Side-chain swaps in a minibinder against a DUF1653 protein

The target is a DUF1653 domain-containing protein from Betaproteobacteria: MSKLETPTMPKMADADDGLFKPGSKLRHIKTGGFYKVVLLANVEANLEPAYVYESLQSHDFWIRPKAEMEDGRFELVNA

The starting design is a minibinder of 91 residues: SARRQARRVLRQIARTLRGIERAARVVPIRDARARLLFRVGKIFVANPAHLKVAGEDGTRPAPPDYGVIRDFLRALLGLLRQILRNLRAAQ

Backbone model:
Amino acid sequence: MSKLETPTMPKMADADDGLFKPGSKLRHIKTGGFYKVVLLANVEANLEPAYVYESLQSHDFWIRPKAEMEDGRFELVNA
Amino acid sequence: SARRQARRVLRQIARTLRGIERAARVVPIRDARARLLFRVGKIFVANPAHLKVAGEDGTRPAPPDYGVIRDFLRALLGLLRQILRNLRAAQ
Repeated sequence: MSKLETPTMPKMADADDGLFKPGSKLRHIKTGGFYKVVLLANVEANLEPAYVYESLQSHDFWIRPKAEMEDGRFELVNA
Repeated sequence: SARRQARRVLRQIARTLRGIERAARVVPIRDARARLLFRVGKIFVANPAHLKVAGEDGTRPAPPDYGVIRDFLRALLGLLRQILRNLRAAQ
């Protein structure tokens, strides 16, 4: 019997190895700004993984390379 | 051009979102990540300028790199198509 009522979350290519999971809430330590991780994806143009994240204040969306995102400038925020 | 390719992907995202809206009337999207991605897709179709490449500190945009923007939109399109497939399979 099929279990069709609870579809599995789509698997993103190689995105599951990121420090910050999609939906995670982050604080930018230097500015105090709050952000939400949208996804981690490979960027074909330079073959470098990049995060997309949303400012919870301005609601703009930002793209930043994985290595830069994970360099300690952001911290996870407990709910 | 990368800019033209990004616009084409946005049109495909718009089409996919309409499909998701129709399917979601039958089987609601319950997964929080899927709902986030759906909302994000609607925002970018309505105003692509909301998507910015981060500058050094993330407080100022870098100059536009349409190759990077296109590649992100392609990844988003793939995820949205999977959401649609999953909703249809649940019907």

The site centres on a target strand running through Asp60, Phe61, Trp62 and Ile63, which pairs with binder residues 50 to 54 through backbone hydrogen bonds. The binder's second helix lies against target Lys36, Val38, Glu54 and Phe61, and its third helix meets target Leu39, Val43, Glu44 and Val52. All structures and changes in binding described here come from computation, not measurement.

1. When introduced into the starting design, Asp31Pro has essentially no effect on predicted binding. Neither side chain keeps a lasting contact with the target from this binder loop, which may be why losing a charge and stiffening the backbone matter so little. The swap is not kept.

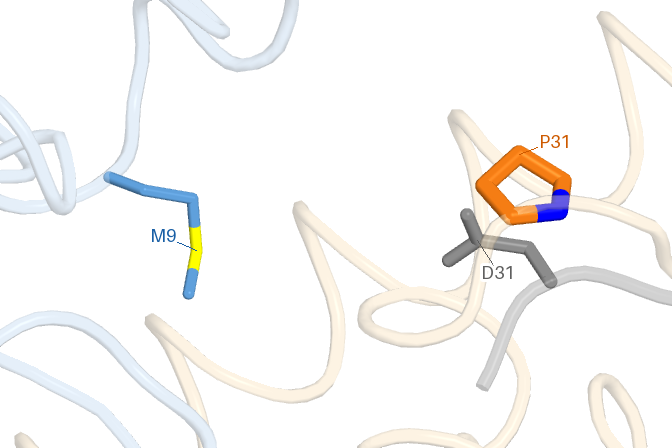
Asp31Pro is shown with target Met9, with the old side chain in gray, the new one in orange and the target in blue. Dashes in these pictures mark polar contacts in a single prediction; a bond that most other predictions lack is treated as absent in the text.

2. The binder bearing Phe72Arg is predicted to fall far short of the starting design. Phe72, on the third helix, rests against target Leu39 and Val52, whereas the arginine variant cannot be placed reliably. A likely cause is the cost of burying a charge among hydrocarbon side chains.

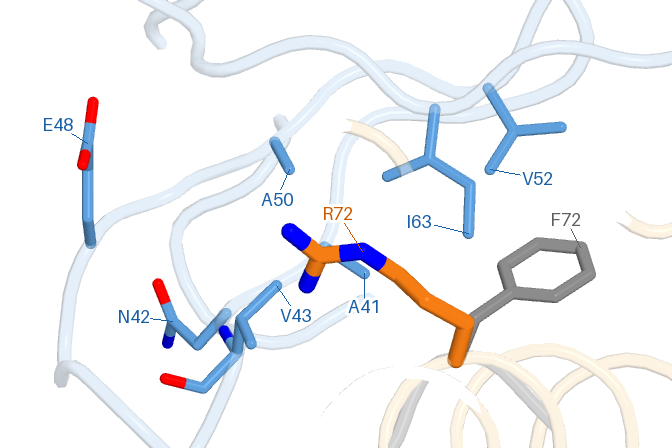
Phe72Arg is laid onto the earlier pose, among target residues including Ala41, Val43, Val52 and Ile63.

3. In models of the complex, the Leu51His variant binds less favorably than the starting design. Leu51 projects from the binder's strand onto target Phe61 and Ile63. With histidine the binding geometry becomes uncertain, suggesting that a polar ring is a poor partner for this nonpolar pair.

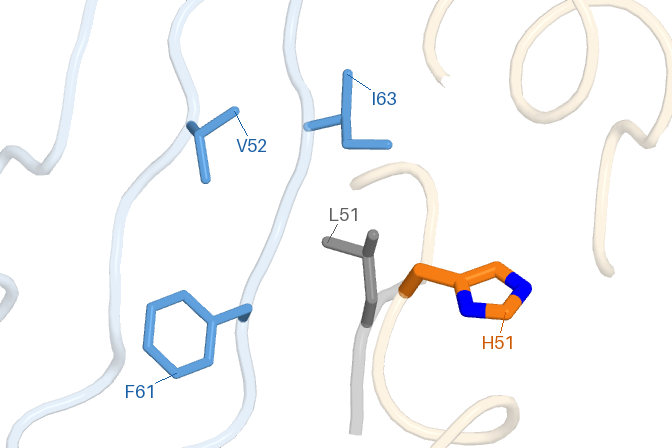
Leu51His is shown with target Val52, Phe61 and Ile63.

4. Introduce Ala90Trp and the result is no appreciable shift in computed binding. Ala90, at the end of the third helix, has no regular partner on the target, and tryptophan only grazes target Leu4. The position seems too peripheral for a large ring to matter, and alanine stays.

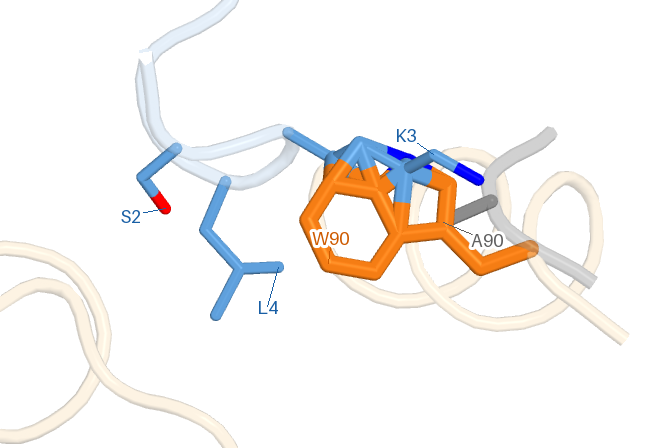
Ala90Trp is shown with target Ser2, Lys3 and Leu4.

5. For the Lys52His variant, binding is expected to remain about the same. Histidine gives up this strand position's salt bridge to target Asp60, but still lies against Asp60 and Trp62 and keeps the backbone hydrogen bonds to Phe61 and Ile63. Elsewhere, binder Phe72 gains nonpolar contacts while binder Val68 leaves target Val43. The salt bridge may be dispensable, or these changes may offset its loss. The starting design remains the best design so far.

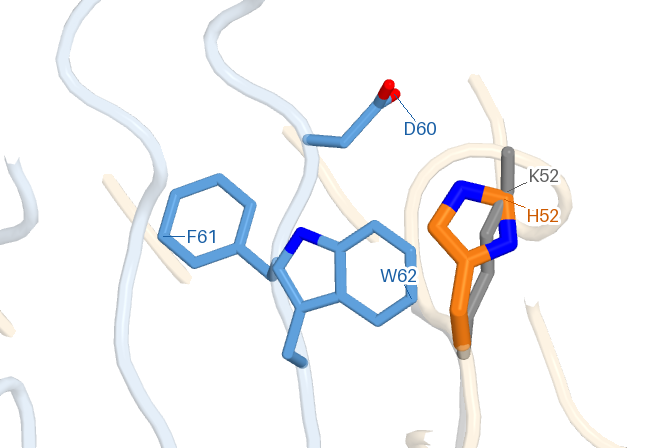
Lys52His is shown with target Asp60, Phe61 and Trp62.

6. When introduced into this binder, Leu36Asp greatly improves predicted binding. On the second helix, leucine merely leans against target Lys36, whereas aspartate forms a salt bridge with it. Binder Leu51 also gains contact with target Trp62, and binder Val68 loses target Val43. Giving the lysine an oppositely charged partner is the likeliest source of the gain. The swap is carried forward, making this the best design so far.

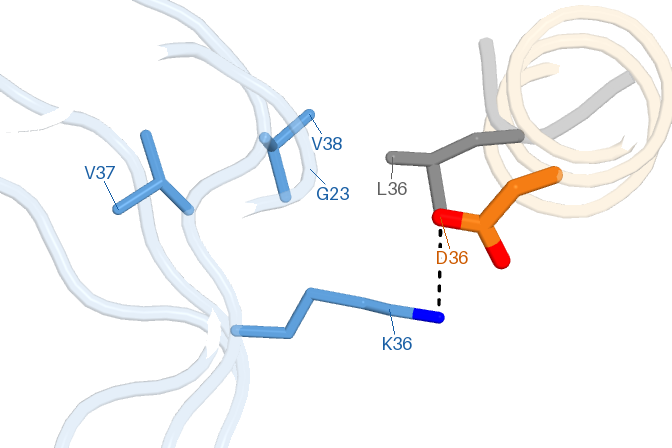
Leu36Asp is shown with target Gly23, Lys36, Val37 and Val38.

7. The binder bearing Ala54Trp is predicted to underperform the best design so far. Ala54, in the loop just beyond the binder's strand, touches target Arg64 and shares a backbone hydrogen bond with Ile63. Tryptophan contacts target Trp62 and Arg64, but the hydrogen bond is gone. Accommodating the ring apparently disturbs the end of the strand pairing.

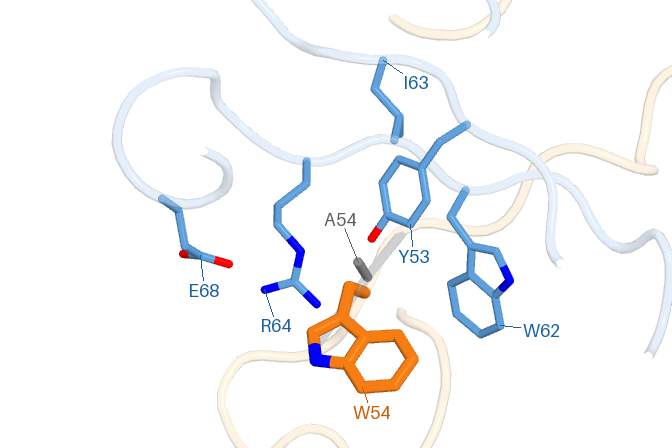
Ala54Trp is shown with target residues including Trp62, Ile63 and Arg64.

8. In the modelled complex, the Ala54Leu variant binds far less favorably than the best design so far. No dependable arrangement emerges to replace alanine's contacts with target Ile63 and Arg64. Both swaps here suggest a need for a small residue, although size alone cannot explain why leucine fares worse than tryptophan.

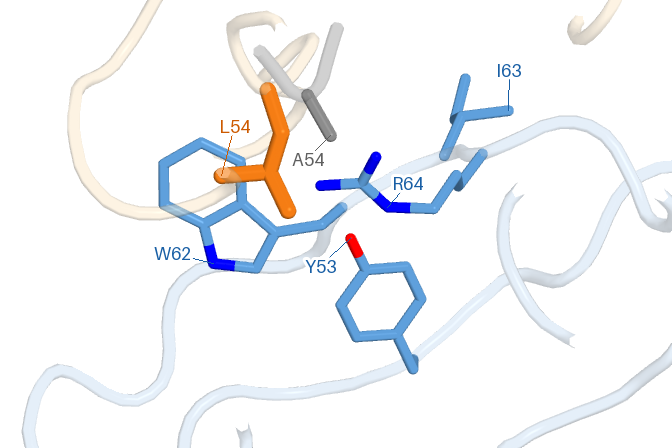
Ala54Leu is shown with target Tyr53, Trp62, Ile63 and Arg64.

9. Introduce Asp36Asn and what follows is a steep decline in predicted binding. The salt bridge to target Lys36 gives way to glancing contact with Lys36 and Val38. Asparagine has nearly the shape of aspartate but is neutral, as leucine is, so the comparison points to negative charge as the useful property here.

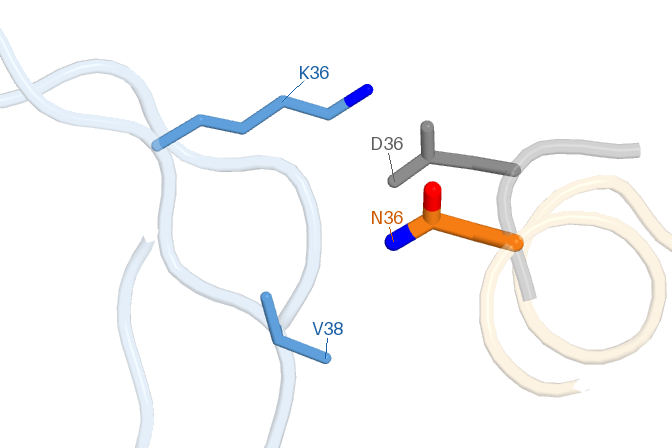
Asp36Asn is shown with target Lys36 and Val38.

10. For the Arg33His variant, binding is expected to deteriorate. Arg33, on the second helix, lies against target Pro22. Histidine keeps that contact and adds target Met9, but the binder shifts: its Phe72 picks up target Ala41, Ala50 and Tyr51, while its Leu51 loses Trp62. The added contacts seem not to make up for the altered seating.

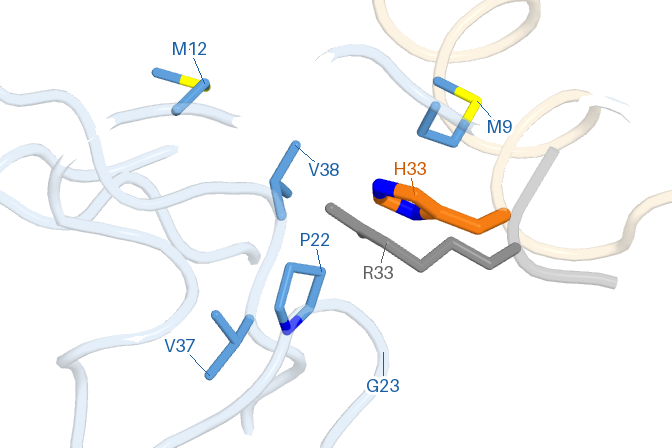
Arg33His is shown with target residues including Met9, Met12 and Pro22.

11. When introduced into the best design so far, Leu51Val severely impairs computed binding. Leucine spans target Phe61, Trp62 and Ile63, whereas valine reaches only Ile63. Although valine is hydrophobic and generally suits strands, it is probably too short for this site. Together with the histidine variant, this suggests that position 51 needs both reach and nonpolar character.

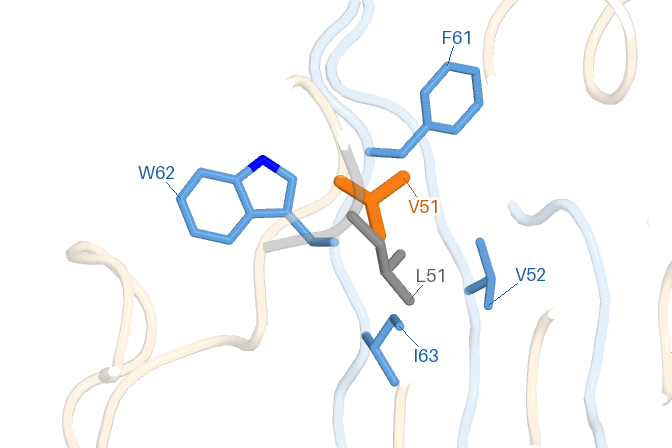
Leu51Val is shown with target Val52, Phe61, Trp62 and Ile63.

12. The binder bearing Arg30Leu is predicted to trail the best design so far. Arg30 sits in a loop without a persistent target contact, and leucine just brushes target Pro7. Binder Val68 regains target Val43 while binder Leu51 loses target Trp62. These small changes do not clearly explain the decline.

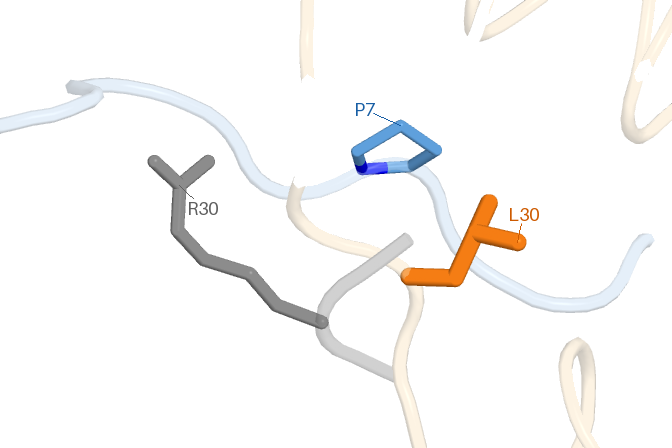
Arg30Leu is shown with target Pro7, with the earlier binder laid onto the new pose.

13. In models of the complex, the Val68Trp variant binds much less favorably than the best design so far. Val68, on the third helix, touches target Ile63, and tryptophan extends to Ala50, Arg64 and Pro65 as well. The binder moves, its Asp36 losing the salt bridge to target Lys36 and its Arg33 leaving target Pro22. Extra bulk on one helix thus appears to pull another away from its partners.

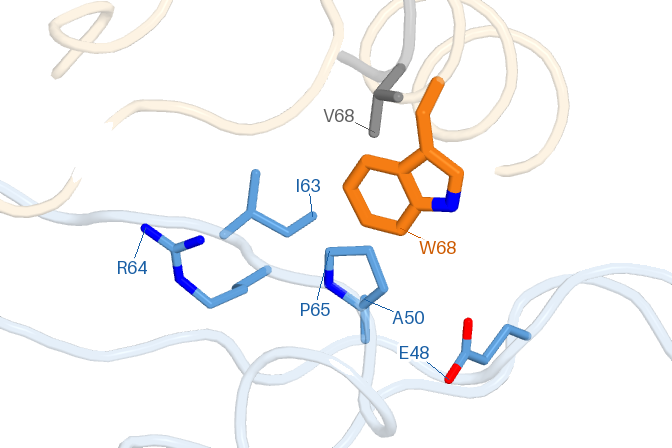
Val68Trp is shown with target residues including Ala50, Ile63, Arg64 and Pro65, with the earlier binder laid onto the new pose.

14. Introduce Arg39Lys and predicted binding drops sharply. Arg39, on the second helix, forms a salt bridge with target Glu54 despite lying near the like charge of target Lys36. Lysine keeps the positive charge but finds no stable partner. Arginine's greater length and broad guanidinium group are probably needed to engage the glutamate.

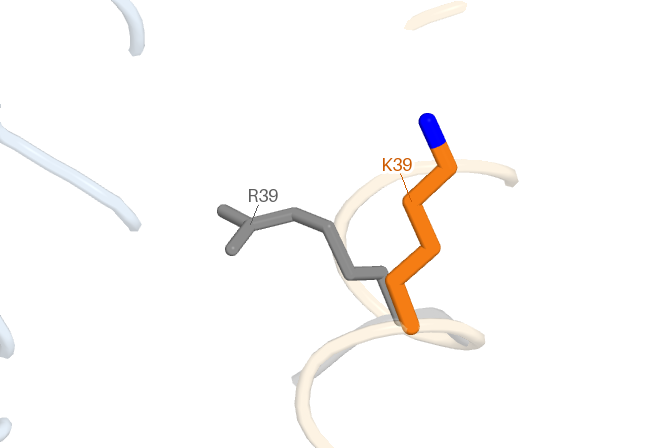
Arg39Lys is shown with the earlier binder laid onto the new pose and no target residue close enough to draw.

15. For the Leu76Trp variant, binding is expected to deteriorate greatly. Leu76, on the third helix, only skims target Leu39, while tryptophan presses against Val38, Leu39 and Val52. Some contacts appear elsewhere, but binder Phe72 loses target Leu39, binder Leu51 loses target Trp62, and binder Asp71 loses its hydrogen bond to the backbone of target Glu44. The large ring plausibly gains its own contacts at the expense of the surrounding fit.

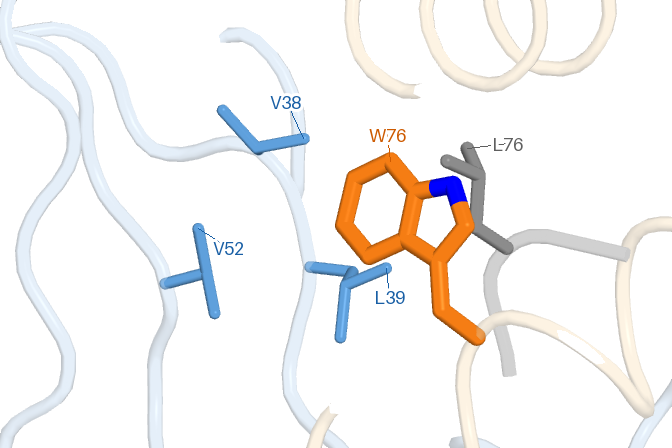
Leu76Trp is shown with target Val38, Leu39 and Val52.

16. The binder bearing Phe72Ala is predicted to outperform the best design so far by a wide margin. Phenylalanine's contacts with target Leu39 and Val52 give way to alanine's contact with Ile63. Along the same helix, binder Ala75 now meets target Ala41 and binder Leu76 settles onto target Leu39, although Leu51 on the binder's strand loses target Trp62. Removing the ring may let the helix sit more snugly, a reading that also fits the poor result with bulky, charged arginine. The swap is kept.

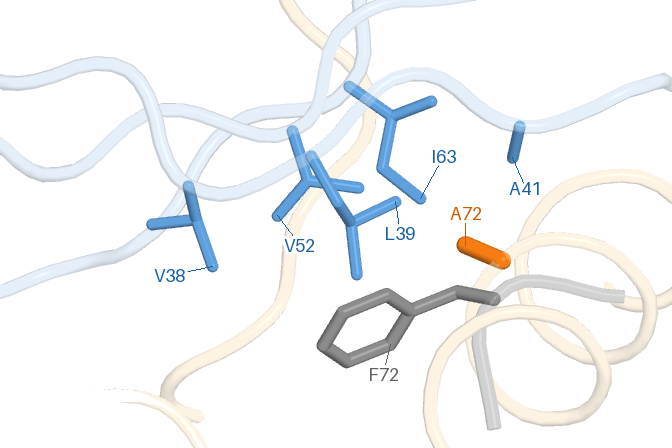
Phe72Ala is shown with target Val38, Leu39, Ala41, Val52 and Ile63.

The best design overall carries Leu36Asp+Phe72Ala, has a confidently modelled interface, and is predicted to bind far better than the start: SARRQARRVLRQIARTLRGIERAARVVPIRDARARDLFRVGKIFVANPAHLKVAGEDGTRPAPPDYGVIRDALRALLGLLRQILRNLRAAQ

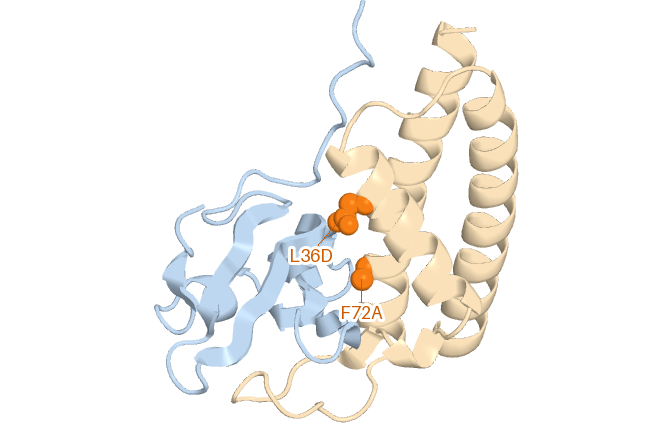
The whole final complex is shown with the target in pale blue, the binder in pale orange and the side chains of Leu36Asp+Phe72Ala as orange spheres.

Against this target, the predictions favor a binder that pairs its backbone with target Phe61 and Ile63, supported by leucine's nonpolar reach at binder position 51 and a small alanine at 54. Position 52 tolerates histidine, which preserves that pairing. On the second helix, they favor matched charges: aspartate at 36 for target Lys36, and arginine rather than lysine at 39 for target Glu54. On the third, they favor nonpolar side chains of modest size, with Val68 and Ala72 against target Ile63 and Leu76 against target Leu39.

The predictions are indifferent to the swaps tried at binder positions 31 and 90, and prefer to keep arginine at 30 and 33, for less clear reasons. They disfavor the neutral residues tried at 36, a polar or shortened side chain at 51, and bulkier residues at 54, 68, 72 and 76, where extra local contact can come at the cost of the overall fit.